# Side-chain changes in a nanobody designed against a methyl-accepting chemotaxis protein

The target is a methyl-accepting chemotaxis protein from Oceanospirillaceae, and the sequence used may represent a single domain of it.

Target sequence: MSQTLHQLAAQAAQLQQALAGAADSMEQYEYNLQGIQRCAEQISKCVRMVGNNRTAALSARDTRKIMDQLESATDELMELLSK

Starting nanobody (VHH): QVQLQESGGGLVQAGGSLTLSCAVSGLEFFDFTGGWFRQAPGKEREFVAAIRGLSFGEYYTDSVKGRFTISRDNAKNTVFLQMNSLKPEDTAVYYCAASDRRNRSVPGRLSGYDYWGQGTQVTVSS

Predicted structure:
Amino acid sequence: MSQTLHQLAAQAAQLQQALAGAADSMEQYEYNLQGIQRCAEQISKCVRMVGNNRTAALSARDTRKIMDQLESATDELMELLSK
Amino acid sequence: QVQLQESGGGLVQAGGSLTLSCAVSGLEFFDFTGGWFRQAPGKEREFVAAIRGLSFGEYYTDSVKGRFTISRDNAKNTVFLQMNSLKPEDTAVYYCAASDRRNRSVPGRLSGYDYWGQGTQVTVSS
Repeated sequence: MSQTLHQLAAQAAQLQQALAGAADSMEQYEYNLQGIQRCAEQISKCVRMVGNNRTAALSARDTRKIMDQLESATDELMELLSK
Repeated sequence: QVQLQESGGGLVQAGGSLTLSCAVSGLEFFDFTGGWFRQAPGKEREFVAAIRGLSFGEYYTDSVKGRFTISRDNAKNTVFLQMNSLKPEDTAVYYCAASDRRNRSVPGRLSGYDYWGQGTQVTVSS
């Protein structure tokens, strides 16, 4: 039987696997971008809360709590980026 | 007061699927890392999967990668474990766990989780 048809069938199977792998990678990439966005939004929120007019009303305890939230969001962002 | 309630356990044939749920109350949703651990008879409790509270970063023990998926629903304050392609070796009591977001490192460390559910039995028959 034709070696050319067998070779084409093998190449088609390899292409299907490569496309499935690329699609899975794109889904993971989009999922990670959403995580980056959530971390960035929390960081921005925390910075605004401690960096402007409202901080005059914050207790030391509340400021510490917001800084803990900022640190946690930054840690999660760096962890996500290192994957 | 923090409470974790697991559900979704049961008996399933090998190759089957189950979804475990963990309803978390008393914690802010994105302040906690959610985790699943399991304990088979005569064995120590072992890590299965975890998901970060803000990034939703996922962590899995090697034996479940590709078969189990952890997820969370912010509106329901619930962590899920989708278990596919189940094997008899997956038979165990599954525990939901939560850690606050402070200064915790590796998601698979038992000592890193402050709150625990009562557990739900998963039995996979051959």

The site is almost entirely helical and spans two stretches of the target. One includes Tyr31, Arg38, Cys39 and Gln42; the other includes Ser72, Ala73, Leu80 and the acidic Asp68, Glu71, Asp75, Glu76 and Glu79. Numbering is sequential along each chain and follows no antibody scheme.

All structures and binding changes described here are computed, and none is confirmed by measurement. Each mutant is made from the incumbent, the best design so far, and compared with it. Changes are always in the binder.

## CDR2 and CDR3 across the helical face

The first mutant, L54D, replaces a CDR2 leucine that lies against target Arg38, Cys39, Gln42 and Ala73 and has backbone hydrogen bonds with Arg38 and Glu76. By prediction, it may well bind less tightly than the incumbent. No reliable arrangement of the complex emerges, perhaps because a carboxylate is costly to bury, especially near target Glu76.

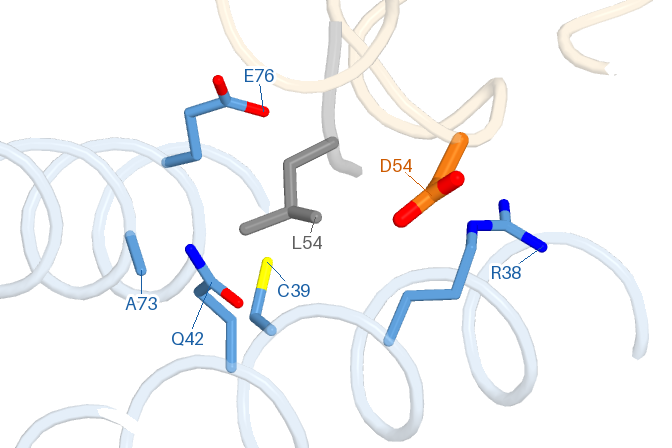
L54D laid onto the incumbent's pose, with the old side chain gray, the new one orange, and target Arg38, Cys39, Gln42, Ala73 and Glu76 blue. Here and below, any dashes link polar atoms that lie close in one sampled model; the description keeps to bonds found in a majority of the models.

F56Q alters a residue that rests on target Tyr31 and Arg38 and has a backbone hydrogen bond with Tyr31. With this change in place, the binder is expected to bind worse. Its placement is uncertain, but flexible, polar glutamine is probably a poor substitute for a broad nonpolar ring.

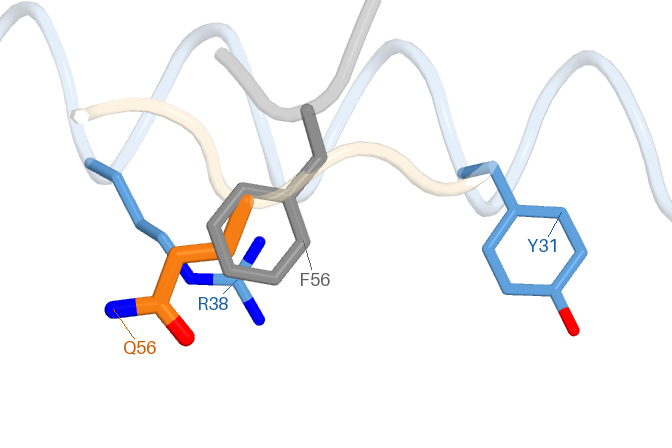
F56Q with target Tyr31 and Arg38.

N103R lengthens a CDR3 residue that only grazes target Glu71. The mutant's affinity is estimated to be lower than the incumbent's. Arginine could in principle pair with that glutamate, but no dependable model of the complex results, and the decline is unexplained.

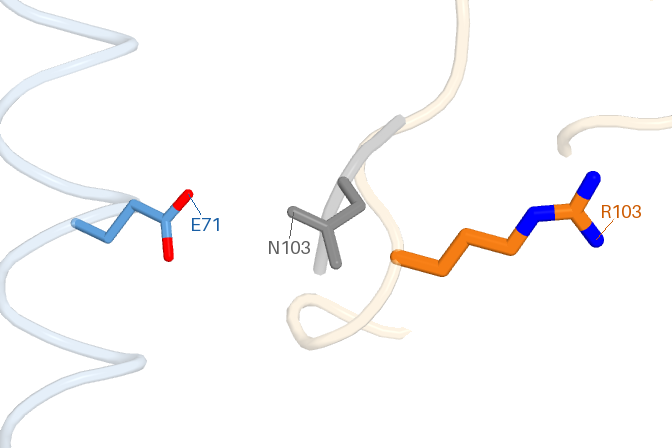
N103R laid onto the incumbent's pose, beside target Glu71.

I51N puts an amide in place of a CDR2 isoleucine that has marginal contact with target Tyr31. Predicted binding is impaired, and the mutant cannot be placed with confidence. The isoleucine may matter mainly as hydrophobic support for its own loop.

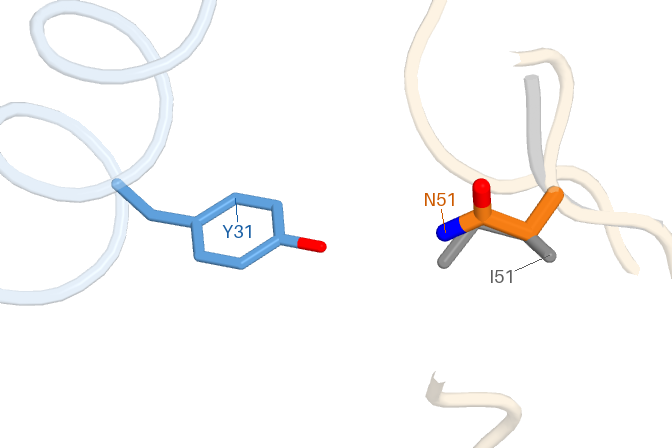
I51N superposed on the incumbent's pose, near target Tyr31.

L54I/R101H exchanges the leucine beside target Cys39, Gln42 and Ala73 for its isomer, and replaces a CDR3 arginine that touches target Gln69 and Ser72. The pair is predicted to stabilize the complex, and this mutant becomes the incumbent.

Binder Ile54 adds packing against target Ser72 and Glu76 but gives up Arg38, while binder His101 leans on target Asp68 and retains a backbone hydrogen bond with Ser72. Nearby, binder Ser55 gains contact with target Gly35, and binder Phe56 stops packing against target Tyr31. A closer fit of CDR2 is one possible reason, although neither change can be credited separately.

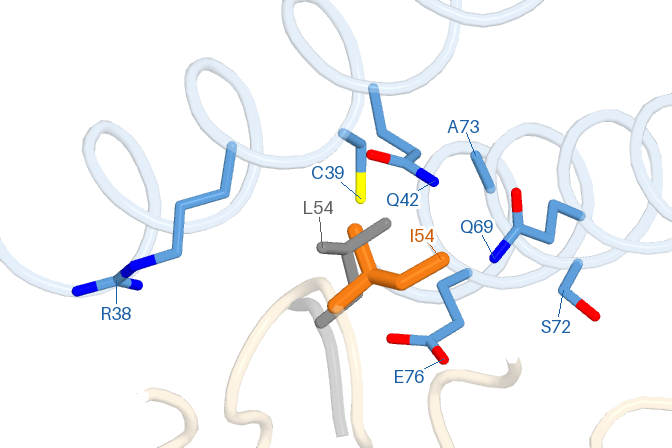
L54I among target Arg38, Cys39, Gln42, Ser72, Ala73 and Glu76.

## CDR2 from target Tyr31 to Glu76

E58P removes a glutamate that both lies against target Tyr31 and hydrogen-bonds to it. It would seem to leave predicted affinity far lower, with no trustworthy pose. Proline lacks both the carboxylate and a backbone NH, and its ring may impose a shape that this incumbent's loop accommodates poorly.

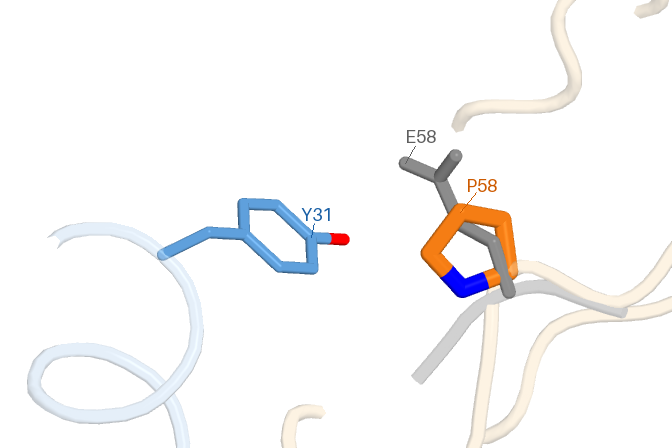
E58P laid onto the incumbent's pose, beside target Tyr31.

I54Y introduces an aromatic ring where isoleucine sits among target Cys39, Gln42, Ser72, Ala73 and Glu76. Taken alone, the change is predicted to make binding much less tight. The new contacts cannot be assigned, but tyrosine is probably too large for so enclosed a position.

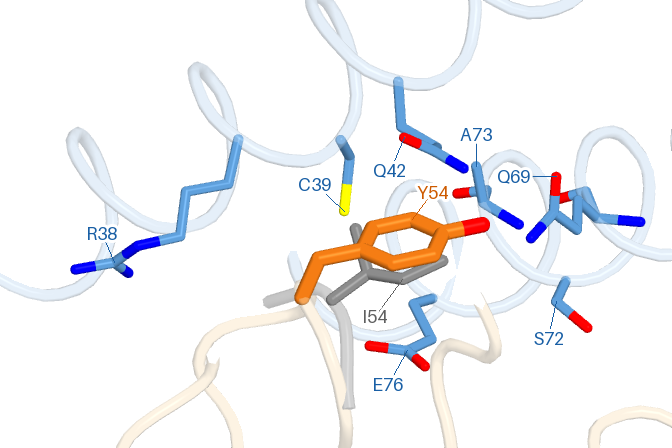
I54Y superposed on the incumbent's pose, among target Arg38, Cys39, Gln42, Ser72, Ala73 and Glu76.

S55F/E58M replaces the glutamate at target Tyr31 together with a serine that touches target Gly35 and Leu80. That serine also has backbone hydrogen bonds with target Arg38 and Glu76 and a side-chain bond to Glu76. With both changes, modelled binding is far worse, and no credible complex forms. Crowding by phenylalanine and loss of the hydroxyl are likely causes, though methionine may contribute.

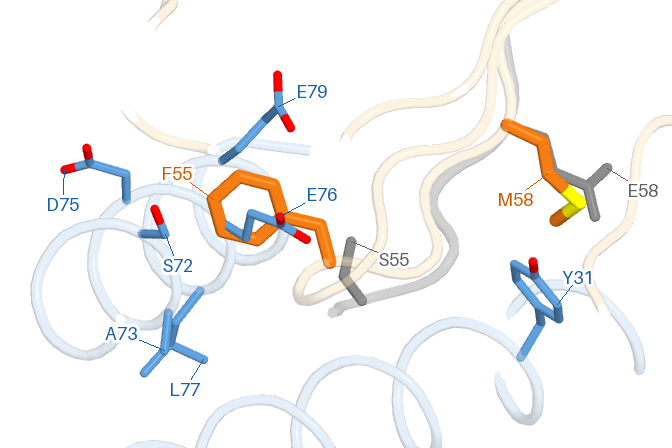
S55F/E58M laid onto the incumbent's pose, with target Tyr31, Ser72, Ala73, Glu76 and Glu79.

## CDR3, CDR1 and neighbouring CDR2 positions

H101L/R102S changes two residues that touch target Asp68. The histidine also has a backbone hydrogen bond with target Ser72, and the arginine forms a salt bridge with Asp68. Affinity is estimated to be close to that of the incumbent, which is retained. Binder Leu101 still meets Asp68 but lacks the hydrogen bond, Ser102 has no lasting contact, and binder Tyr59 gains packing against target Glu79. The lost polar interactions appear either modest in value or compensated.

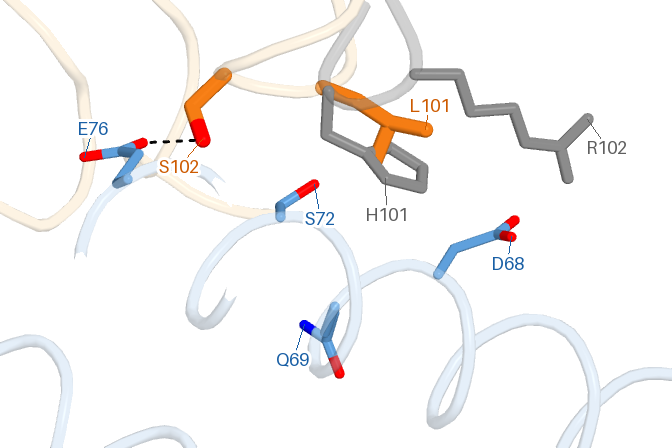
H101L/R102S with target Asp68, Gln69, Ser72 and Glu76.

F30Q/F56L removes two rings. Binder Phe30 in CDR1 only brushes target Gln69, whereas Phe56 rests on target Arg38 and has a backbone hydrogen bond with Tyr31. Computed binding is impaired. Binder Gln30 makes no persistent contact, and Leu56 still reaches Arg38, but positions 56 and 58 both lose hydrogen bonds to target Tyr31. That loss may outweigh a new contact between binder Phe29 and target Asp68, although the two changes are not separated.

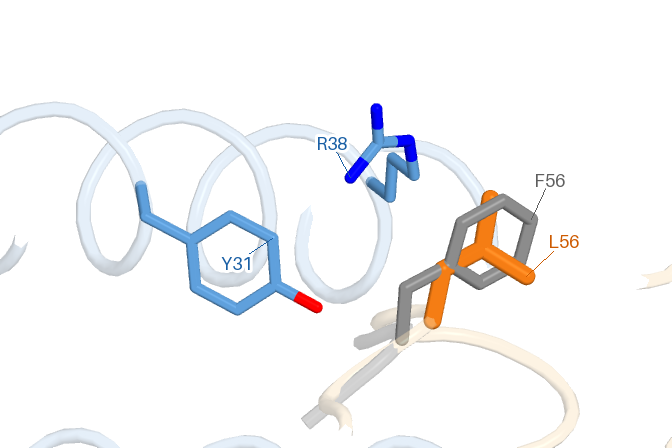
F56L with target Tyr31 and Arg38.

F30T/G53D alters residues in slight contact with target Gln69 and Glu76, respectively. The pair is predicted to destabilize the complex, whose geometry becomes uncertain. Aspartate may be repelled by Glu76 or strain a turn suited to glycine, and losing binder Phe30 may also matter.

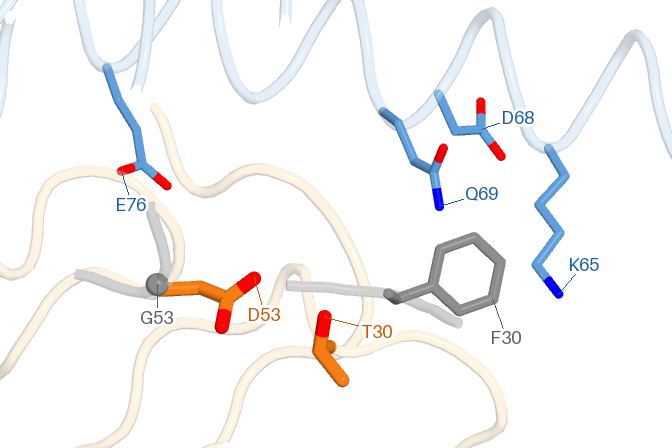
F30T/G53D with target Lys65, Asp68, Gln69 and Glu76.

T33N/R52I changes a CDR1 threonine with no consistent target contact and a CDR2 arginine that lies along target Glu76 and forms a salt bridge with Glu79. It would seem to leave predicted affinity lower, and the binder finds no well-defined position. Loss of the charge pair is the readiest explanation, but an effect of T33N cannot be excluded.

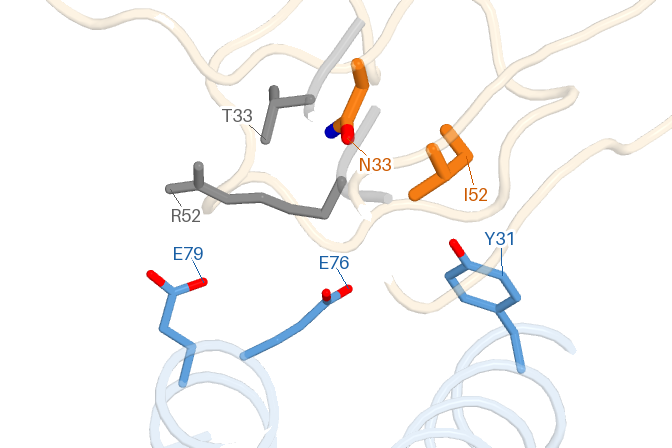
T33N/R52I with target Tyr31, Glu76 and Glu79.

## The centre and flanks of the CDR2 contact

G57Y adds a large side chain where glycine scarcely reaches target Tyr31. By prediction, the mutant may well bind more tightly, and it becomes the incumbent. Binder Tyr57 spreads over target Tyr31, Asn32, Leu80 and Lys83, and hydrogen bonds appear from binder Asp31 to target Ser72 and from the binder's Gly53 backbone to target Glu76. The ring probably fills vacant space and bridges the two stretches of the site.

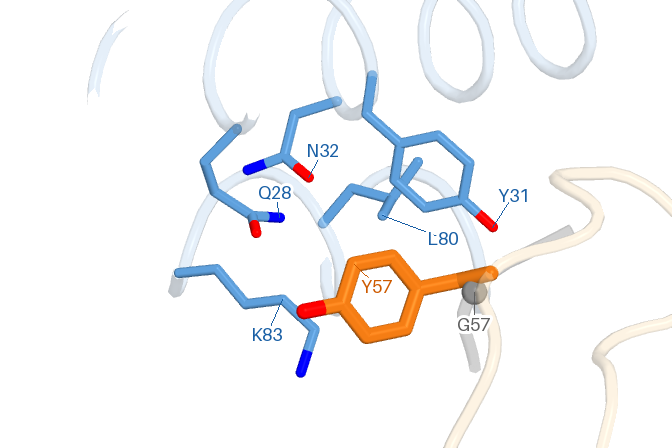
G57Y with target Gln28, Tyr31, Asn32, Leu80 and Lys83.

S55W replaces the serine that sits against target Gly35 and Leu80 and hydrogen-bonds with Arg38 and Glu76. With tryptophan in place, the binder is expected to bind far worse. No reliable pose is found. As with the mutant carrying S55F, the likely inference is that this position has no room for a ring.

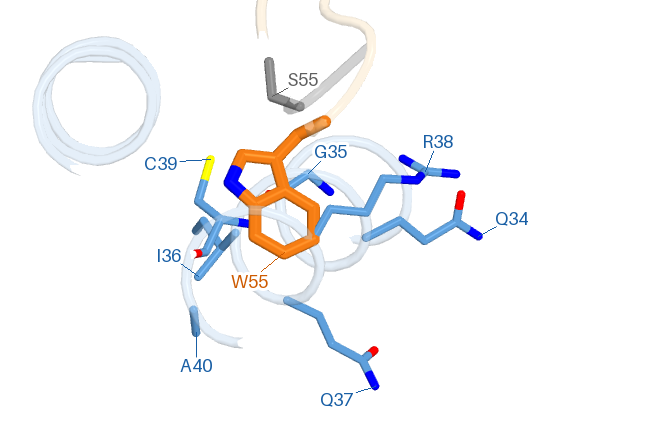
S55W laid onto the incumbent's pose, with target residues Gln34 to Ala40.

I54L restores the original leucine where isoleucine contacts target Cys39, Gln42, Ser72, Ala73 and Glu76. Estimated affinity is close to the incumbent's, so Ile54 stays. Leucine regains the backbone hydrogen bond with target Arg38 but no longer lies against Cys39 or Ser72. Binder Phe56, His101 and Arg102 gain packing, while the hydrogen bonds of binder Asp31 and Gly53 disappear and Tyr57 leaves target Tyr31. These shifts apparently cancel, suggesting that either isomer fits.

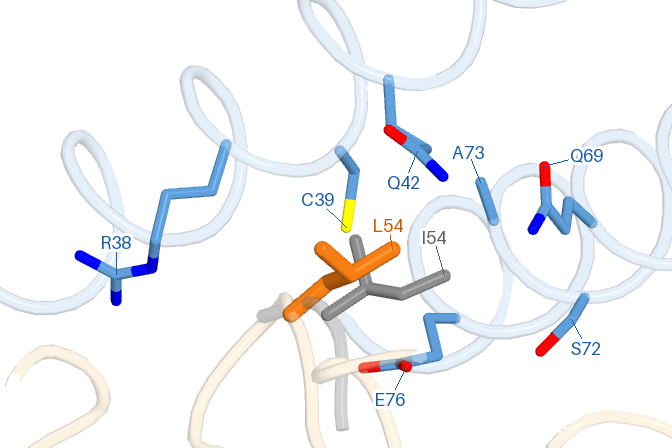
I54L among target Arg38, Cys39, Gln42, Ser72, Ala73 and Glu76.

## CDR2 at target Glu79 and Tyr31

R52G deletes the side chain that runs along target Glu76 and pairs with Glu79. Predicted binding is severely impaired, and the complex cannot be modelled with confidence. Glycine supplies neither charge nor packing and may also loosen the loop.

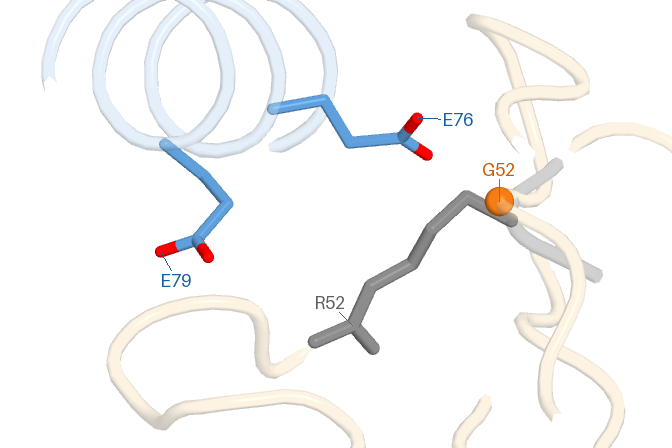
R52G with target Glu76 and Glu79.

Y59V replaces a tyrosine that hydrogen-bonds to target Glu79. The change is computed to destabilize the complex. Valine keeps no regular contact, and binder Glu58 loses its packing against target Tyr31, although binder His101 gains a backbone hydrogen bond with target Ser72. Tyrosine's reach and hydroxyl are probably what engage the glutamate.

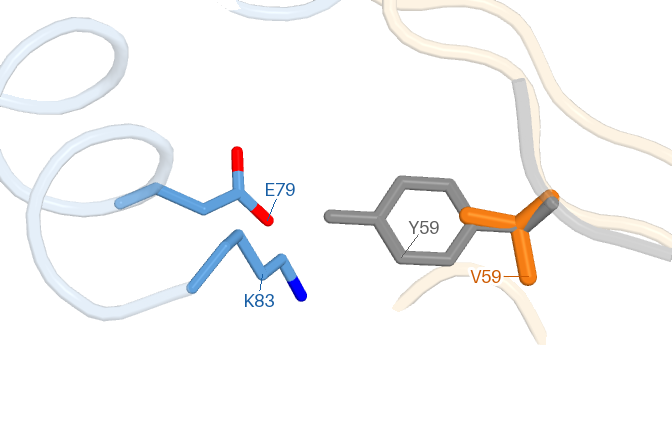
Y59V with target Glu79 and Lys83.

R52M puts a long neutral side chain in place of the arginine at target Glu76 and Glu79. It would seem to leave predicted affinity lower. Methionine still lies along Glu76 but cannot form the salt bridge, and binder Asp31 and Glu58 lose hydrogen bonds; a new salt bridge from binder Arg104 to target Glu71 does not make up the difference. The milder decline than with glycine suggests that both bulk and charge count.

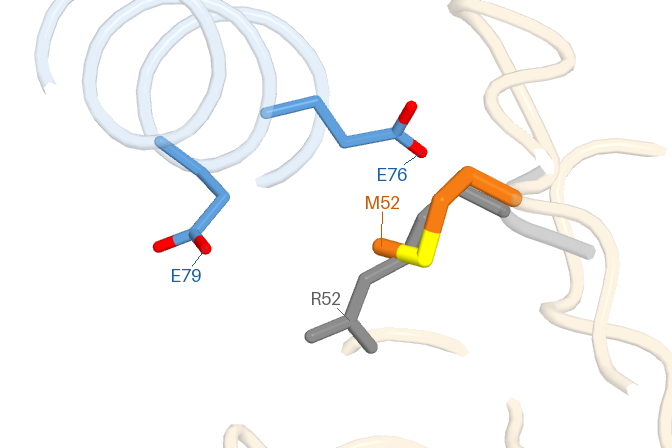
R52M with target Glu76 and Glu79.

E58P is made again, now in the incumbent carrying Tyr57, where the glutamate lies against target Tyr31 with backbone and side-chain hydrogen bonds. By prediction, this mutant may well bind more tightly, and it becomes the incumbent.

Binder Pro58 keeps the packing, although it and Phe56 no longer hydrogen-bond with target Tyr31. Binder Tyr57 gains packing against target Asn32, as does binder Asp31 against target Ser72, and binder Arg102 forms a salt bridge with target Glu71. Only G57Y distinguishes this mutant from the earlier E58P mutant, so proline's effect depends on its neighbour. It plausibly stiffens a loop already anchored by tyrosine, whereas after glycine it may favor another shape.

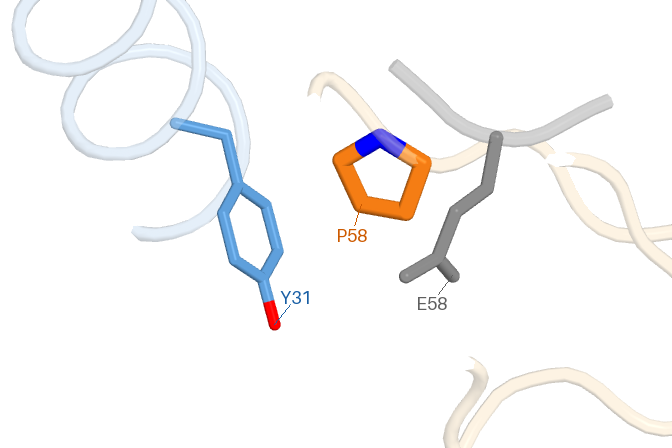
E58P beside target Tyr31.

## The interface as a whole

The best design overall carries L54I/G57Y/E58P/R101H. It is predicted to bind far better than the starting nanobody, and its interface is modelled with moderate confidence.

Final sequence: QVQLQESGGGLVQAGGSLTLSCAVSGLEFFDFTGGWFRQAPGKEREFVAAIRGISFYPYYTDSVKGRFTISRDNAKNTVFLQMNSLKPEDTAVYYCAASDHRNRSVPGRLSGYDYWGQGTQVTVSS

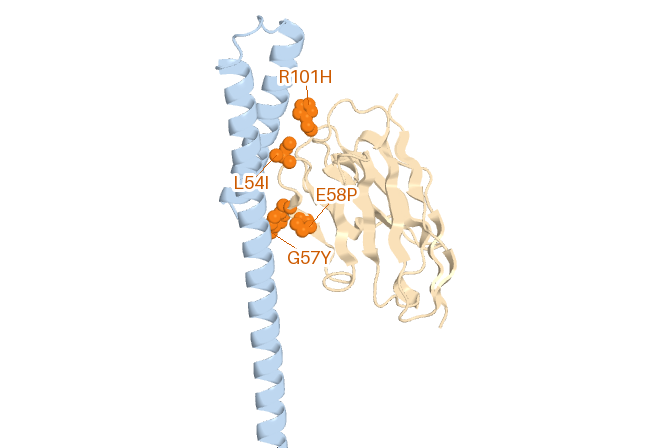
The whole final complex, with the target pale blue, the binder pale orange and the side chains that differ from the start as orange spheres.

The predictions favor an interface carried by CDR2. Binder position 54 suits a medium aliphatic residue, isoleucine or leucine, against target Gln42 and Ala73. Position 55 suits a small serine that hydrogen-bonds to target Glu76, and position 56 a phenylalanine against target Arg38. Binder Arg52 and Tyr59 supply the charge and hydroxyl that engage target Glu79. Tyrosine at 57 covers the surface between target Tyr31 and Leu80, and proline at 58 is favored only with that tyrosine present.

The other loops add mostly polar support: binder Glu28 pairs with target Lys65, binder Asp31 bonds to target Ser72, and binder Arg102 and Arg104 meet target Asp68, Glu71 and Asp75. Positions 101 and 102 appear comparatively tolerant, at least before Tyr57 and Pro58 are added.

The predictions argue against aspartate or tyrosine at 54, large rings at 55, glutamine at 56, an uncharged residue at 52 and valine at 59. They also disfavor asparagine at 51 and arginine at 103, so a residue with little target contact is not necessarily free to change.